The binder covered a patch of ribosomal silencing factor RsfS made of a hydrophobic face of strands, an exposed loop and a helical stretch rich in aromatic side chains.

Target sequence: MESDKLARAIVDLIVGKLGEDVLLLDIRPVSMIADYFVICHGASERQIQAIHEEIVAELQKMGFRALHSEGTSMSGWMLLDYGSVIVHIFLPLTRQYYNLEQLWRDAKTVVRIL

Starting binder, a 73-residue minibinder: QDLLARLLDLAYGSKNEKIAEQARRLAEQIERYEERYRRDGGEDDEEKREAPRAFLSLISRFFSRLRKEEAKQ

Modelled complex:
């Protein structure tokens, strides 16, 4: 599966679990880290855990396993590394604090779903 | 190994503008974490004292990809 299709599938899963302010960034022009970032937040630790579990379960059904993961729902920043696509699931204040969007502000916004 | 020093060396020394700019931004973010720690007096949660593990993971990928690029010489 192409990395843009994988990233869009992850966006759809996040929306289906009511993830908020979902942002798909094409970072290829400005970074060598990955092709895409998917960034979102959820209102509670329970919700970001549910979003994380949905992504892991559904992508596994599609034949994709995360290469690496970091963080817990308690830390407020959960990272899923699918190689070409990196998913960032935040609590709202943690998203504001680390402000990844500013760090990669020159990346192309492919999708923004408030 | 001092990640900040390595990032700054790339930010000012790399001829590849994409690598230099990315290194500069990562270095700036580490400095922001350190400045917040100093301003807050250093007695906050131990996890706030250090760059978060997720951010360190991104830096690790940056250096891993850079190492692969250098090996293509």
């Amino acid at each position: 599966m192409e990395s843009d299709k994988l990233a869009r599938a992850i966006v759809d899963l996040i929306v289906g679990k009511l993830g908020e302010d979902v942002l798909l960034l094409d970072i290829r022009p400005v970074s060598m880290i990955a092709d895409y970032f998917v960034i979102c937040h959820g209102a509670s630790e329970r919700q970001i855990q549910a979003i994380h579990e949905e992504i892991v379960a559904e992508l596994q059904k599609m034949g994709f396993r995360a290469l690496h993961s970091e963080g817990t729902s308690m830390s407020g920043w959960m990272l899923l590394d699918y190689g070409s696509v990196i998913v960032h699931i935040f609590l709202p204040l943690t998203r504001q604090y680390y402000n990844l969007e500013q760090l990669w502000r020159d990346a192309k916004t492919v999708v923004r779903i408030l | 190994q001092d990640l900040l020093a390595r990032l700054l060396d790339l930010a000012y020394g790399s001829k590849n503008e994409k690598i230099a700019e990315q290194a500069r931004r990562l270095a700036e973010q580490i400095e922001r974490y350190e400045e917040r720690y100093r301003r807050d007096g250093g007695e906050d949660d131990e996890e706030k004292r250090e760059a978060p593990r997720a951010f360190l993971s991104l830096i690790s990928r940056f250096f891993s990809r850079l190492r692969k690029e250098e090996a293509k010489q």

The binder's second helix ran past the target's R28–I33 loop and its Y97, Y98 and L103, while the third lay across the strands bearing F37, W77, L79, I86 and H88. Structures and binding outcomes alike were computed by a model, not measured. Every swap was made in the binder, and each variant was compared with the baseline, the best design up to that point.

R24K+Q29M came out behind the starting design in the prediction. In helix 2, R24 had sat near the like-charged target R105, whereas lysine kept no steady contact. Methionine extended position 29's reach from target L103 to Y98 and L100. Both changes looked harmless, but binder L58 lost touch with target I86 and W104 while gaining W77, so the cost may have arisen there.

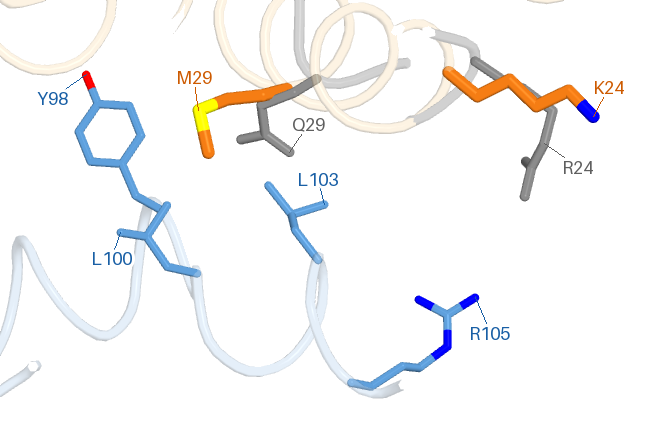
R24K+Q29M near target Y98, L100, L103 and R105, with old side chains gray, new ones orange and target residues blue. These views use one predicted model apiece and draw its polar contacts as dashes; some don't hold up in repeat predictions, and the text doesn't count them.

Q29K+F55Y was predicted to diminish binding sharply. Q29 had rested against target L103, and F55, in helix 3, against target W77. The model could not place this variant reliably, though a new charge and a new hydroxyl beside hydrophobic groups were both plausible liabilities.

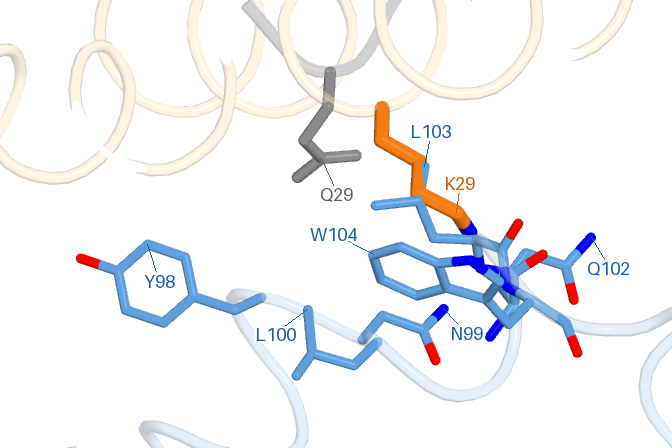
Q29K, laid onto the earlier pose, near target Y98, L100, L103 and W104.

R36F+F55L gave a predicted loss. R36 had hydrogen-bonded to the backbone of target Y97; phenylalanine still touched that tyrosine and bonded to it through its own backbone. Leucine at 55 still met target W77, but perhaps covered the broad ring less well, and binder L58 lost target W104.

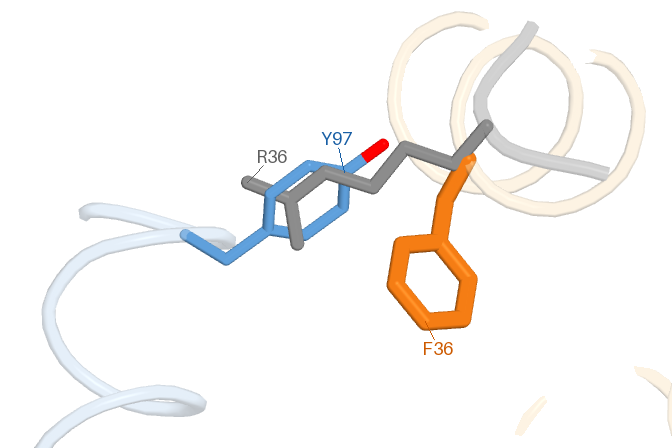
R36F beside target Y97, with the old binder laid onto the new pose.

Q22E+R36L came out far ahead in the prediction and became the baseline. Facing the target's loop, E22 kept glutamine's contacts with S31 and I33 and added hydrogen bonds to W104 and the M32 backbone. A carboxylate is a strong acceptor, which may suit the indole and backbone NH groups there. L36 gave up arginine's hydrogen bond but stayed against target Y97. Binder D40 now bonded to that tyrosine, and binder Q29 and Y33 to the backbone of target Y98. Neither swap was tested alone, so the credit belonged to the pair.

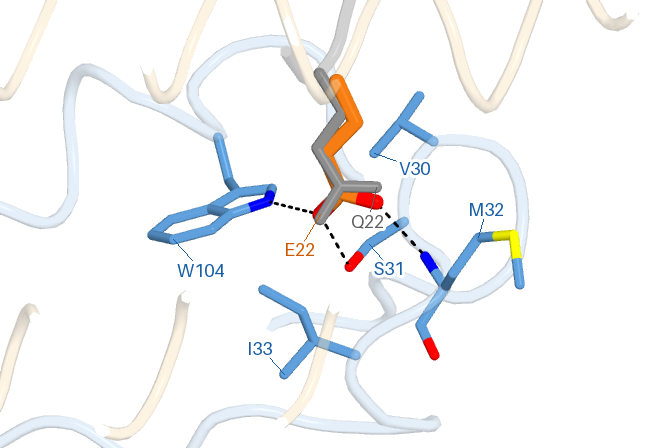
Q22E among target V30, S31, M32, I33 and W104.

R53K+F55N was predicted to be strongly deleterious, and no trustworthy complex emerged. R53 had leaned on target E70, while F55 by now touched target W77, L100 and L103. Lysine preserved the charge, so the likelier problem was a small, polar asparagine among those hydrophobic side chains.

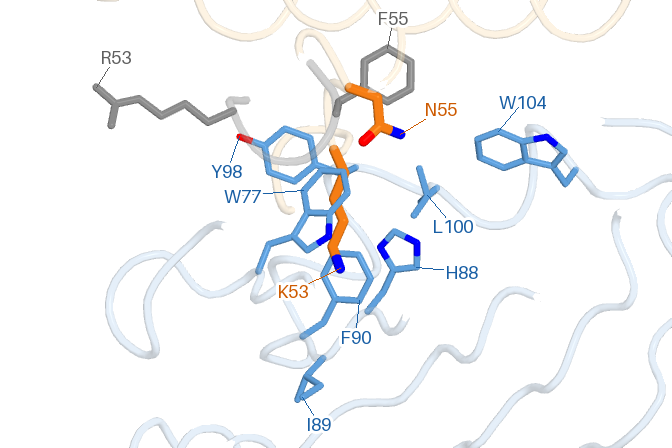
R53K+F55N, laid onto the earlier pose, with target W77, H88, Y98, L100 and W104.

L36H+R53K was neutral in the prediction, and the baseline stayed. Histidine lay against target Y97 as leucine had, and lysine against target E70 as arginine had. That R53K was tolerated here strengthened the suspicion of F55N in the previous variant.

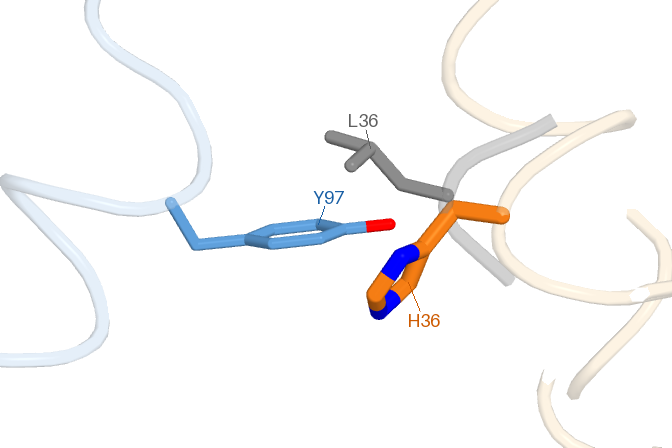
L36H next to target Y97.

S57A+L58Y brought a large predicted loss. In helix 3, S57 had only grazed target H68 and L79, and alanine touched E70. L58 had nestled among target I33, F37, L79, I86, H88 and L100; tyrosine reached W104 but lost L79, H88 and L100. The bulkier, polar-tipped ring probably fitted this hydrophobic pocket poorly.

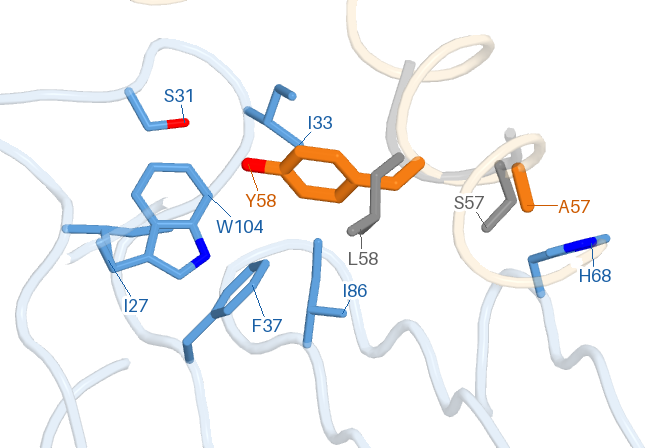
S57A+L58Y with target I33, F37, H68, I86 and W104.

Y33Q+L58A fell far behind in the prediction, leaving no dependable binding geometry. Binder Y33 had lain against target Y98 and bonded to its backbone. Glutamine removed that aromatic surface, and alanine was presumably too small to fill the L58 pocket. Either could have been responsible.

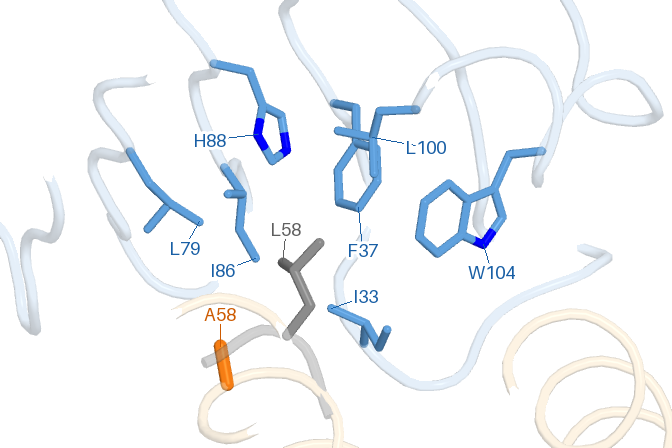
L58A, laid onto the earlier pose, amid target I33, F37, L79, I86, H88 and L100.

E22Y+L26F was predicted to weaken binding greatly. Tyrosine touched target V30 and S31 and bonded to the S31 backbone, but lost glutamate's bonds to W104 and M32. Phenylalanine, a turn along helix 2, added target L103 to leucine's contact with W104. Binder K18 also lost much of its hold on the loop, suggesting that two large rings crowded this corner.

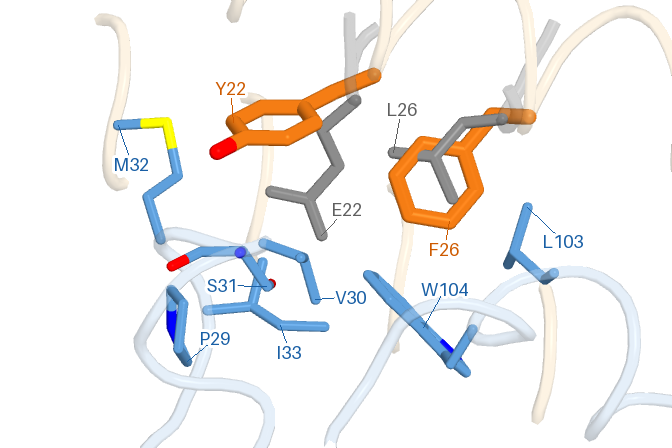
E22Y+L26F near target V30, S31, M32, I33, L103 and W104.

With Q29E+R65F, predicted binding declined. Glutamate still touched target L103 but lost the bond to the Y98 backbone, consistent with its inability to donate a hydrogen to a carbonyl. Late in helix 3, phenylalanine likewise stayed against target M32 without arginine's bond to that residue's backbone. Each swap had kept a surface contact and dropped a polar one.

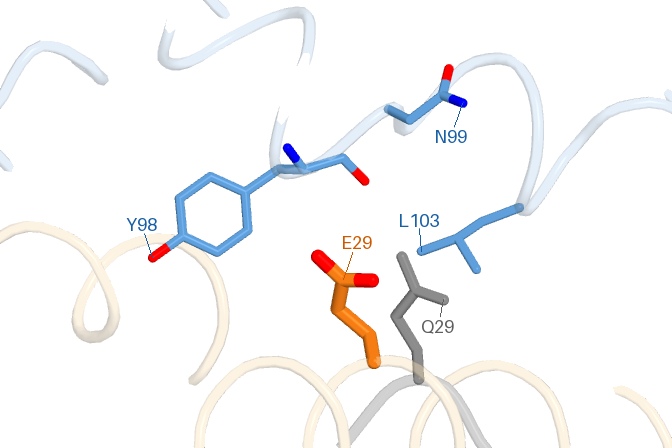
Q29E beside target Y98, N99 and L103.

R53L+S57A left predicted binding essentially unchanged and was not kept. Leucine took over arginine's contact with target E70, and alanine, like serine, only brushed target H68 and L79. Position 53 apparently needed no charge, and the tolerance of S57A pointed to L58Y as the source of that earlier loss.

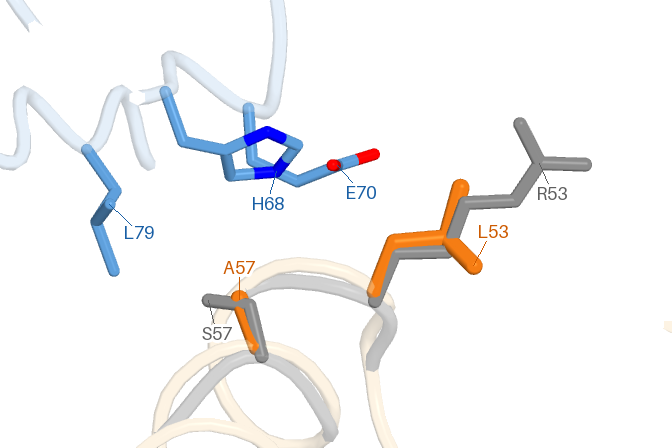
R53L+S57A near target H68, E70 and L79.

R53H+R61N produced a steep predicted loss, with no reliable placement of the binder. R53 had merely touched target E70, but R61, in helix 3, had formed a salt bridge with target D81 and hydrogen bonds to the I33 and G83 backbones. Short, uncharged asparagine could hardly span those partners, making it the likelier cause.

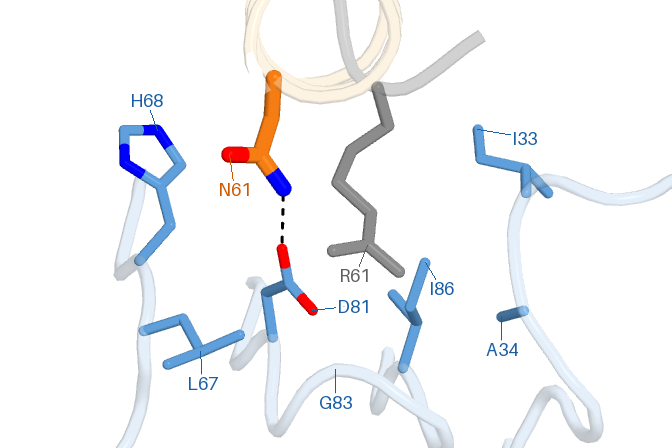
R61N with target I33, D81, G83 and I86.

E22L+R61P was also predicted to be severely deleterious, and the model settled on no convincing arrangement. Leucine could not make E22's side-chain hydrogen bonds to target S31 and W104. Proline removed R61's salt bridge to target D81 and may have distorted helix 3 as well.

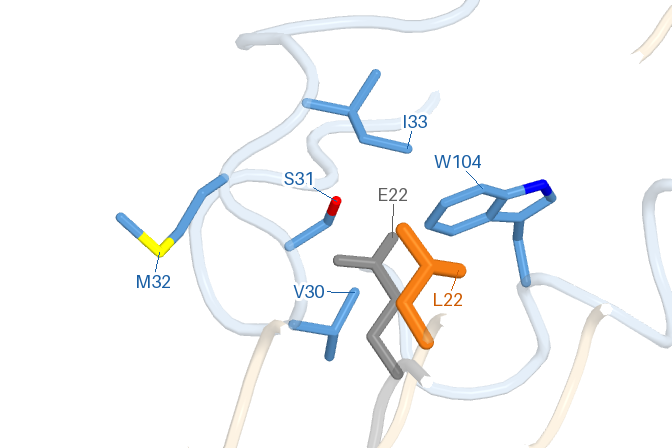
E22L near target S31, M32, I33 and W104.

Y37I+R53T came out level in the prediction, so the baseline stood. Binder Y37, late in helix 2, had skimmed target Y97, and isoleucine lightly touched both Y97 and Y98. Threonine turned position 53's contact with target E70 into a hydrogen bond without evident benefit, perhaps because water competes well for such bonds at an interface's rim.

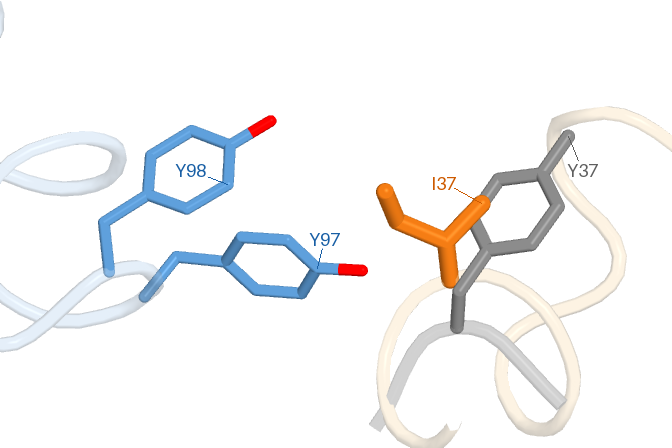
Y37I beside target Y97 and Y98.

P52F+S57R was predicted to boost binding and became the new baseline. P52, early in helix 3, had just grazed target Y98, and phenylalanine found no steady partner. Where serine had hardly reached the target, R57 lay along H68, E70 and L79, hydrogen-bonding to H68 and forming a salt bridge with E70. Its long, positively charged side chain offered the clearest explanation, although replacing a helical proline may also have helped.

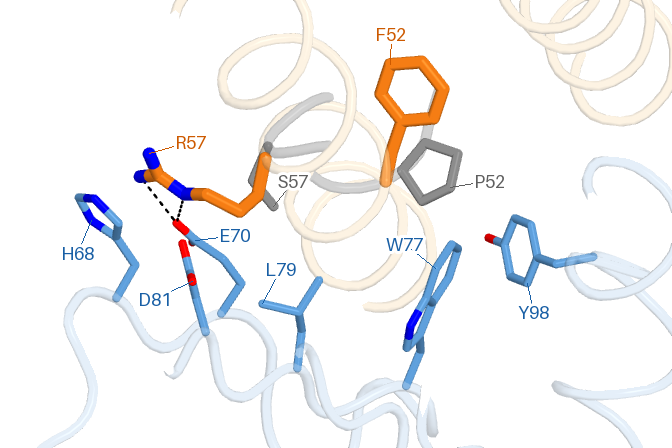
P52F+S57R with target H68, E70, W77, L79 and Y98.

K18R+R61Y came out far behind this baseline in the prediction, and the binder shifted on the target. Early in helix 2, R18 kept lysine's bonds to the target's R28 and S31 backbones but traded close contact with P29, V30 and S31 for M32. Y61 hydrogen-bonded to target D81, yet lost the salt bridge and both backbone bonds, which may have let the binder slide.

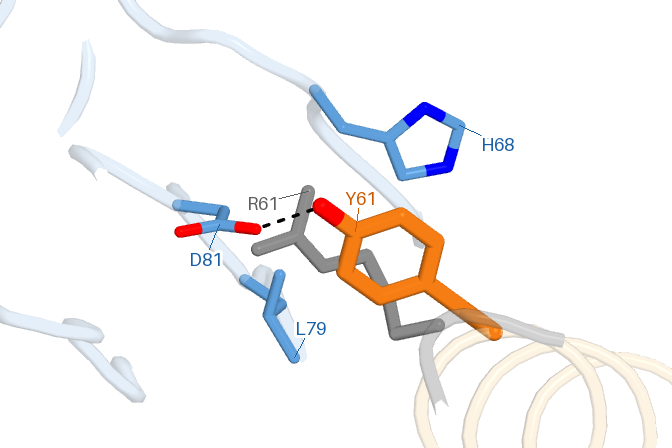
R61Y near target H68, L79 and D81, with the old binder laid onto the new pose.

For Q29Y+L58I, the prediction was a large loss. Tyrosine retained the bond to the backbone of target Y98, though binder R32 and Y33 lost theirs. Isoleucine kept target I33, H88, L100 and W104 but no longer reached F37, L79 or I86. It branches closer to the backbone than leucine, so the pocket seemed to select for shape as well as hydrophobicity.

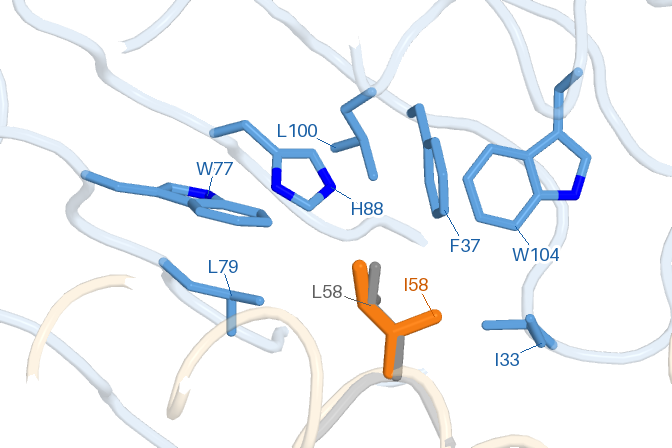
L58I among target I33, F37, L79, H88, L100 and W104.

K18R+L36K was predicted to diminish binding heavily, and gave no credible complex to inspect. K18 had fitted along the target's loop and L36 against target Y97. Position 36 had accepted histidine, and had been positively charged in the starting design, so K18R drew more suspicion, without being isolated.

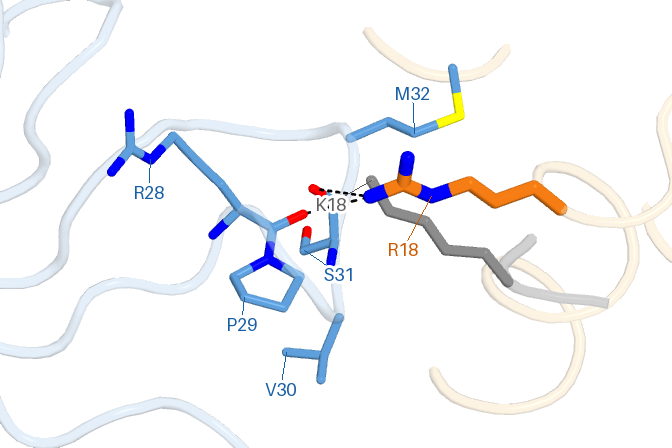
K18R at the target loop of R28, P29, V30, S31 and M32.

K18R+R65K led to a large predicted loss despite preserving both charges. R18 retained only the bond to the target's R28 backbone. K65 touched target M32 and I33 but lacked the bond R65 had made to the I33 backbone. K18R had been paired with another swap each time, but its repeated poor showing suggested that the loop accommodated lysine's slimmer tip better.

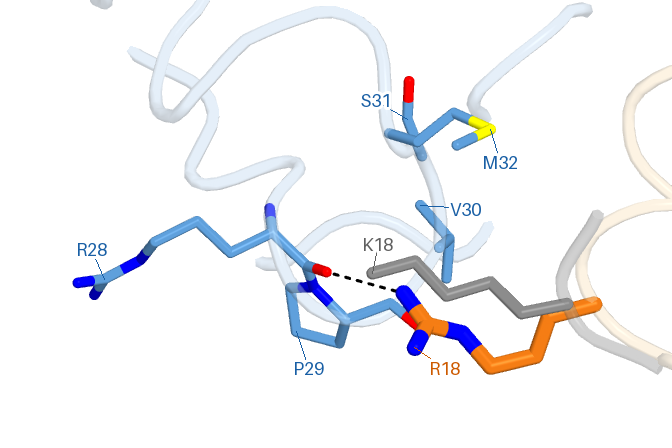
K18R alongside target R28, P29, V30, S31 and M32.

The best design carried Q22E+R36L and P52F+S57R. It came out far ahead of the start in the prediction, with a confidently modelled interface.

Final sequence: QDLLARLLDLAYGSKNEKIAEEARRLAEQIERYEELYRRDGGEDDEEKREAFRAFLRLISRFFSRLRKEEAKQ

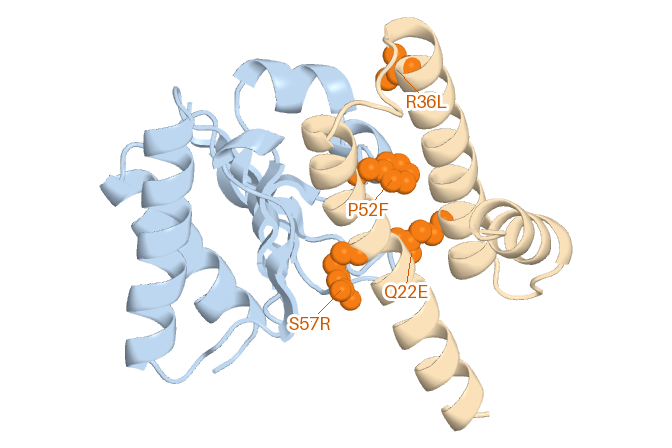
The whole final complex, with the target pale blue, the binder pale orange and side chains that differ from the start as orange spheres.

Although paired swaps left individual contributions uncertain, the predictions favored a close-fitting hydrophobic center ringed by specific polar contacts. In that center they preferred leucine at binder position 58, in the pocket around target F37, L79 and I86, and phenylalanine at 55, against target W77. Along the target's loop they favored lysine at 18, glutamate at 22 accepting hydrogen bonds from S31, M32 and W104, and arginine at 65 bonding to the backbone. Arginines at 57 and 61 paired with target E70 and D81. Toward target Y97 and Y98, the preferred set was glutamine at 29, tyrosine at 33 and leucine or histidine at 36, while binder positions 37 and 53 appeared permissive.

The predictions argued against reshaping the side chain at 58, making 55 smaller or polar, crowding 22 and 26 with rings, or giving up the reach and charge of R61. They also cautioned against treating lysine and arginine as interchangeable where the binder grips the target's backbone.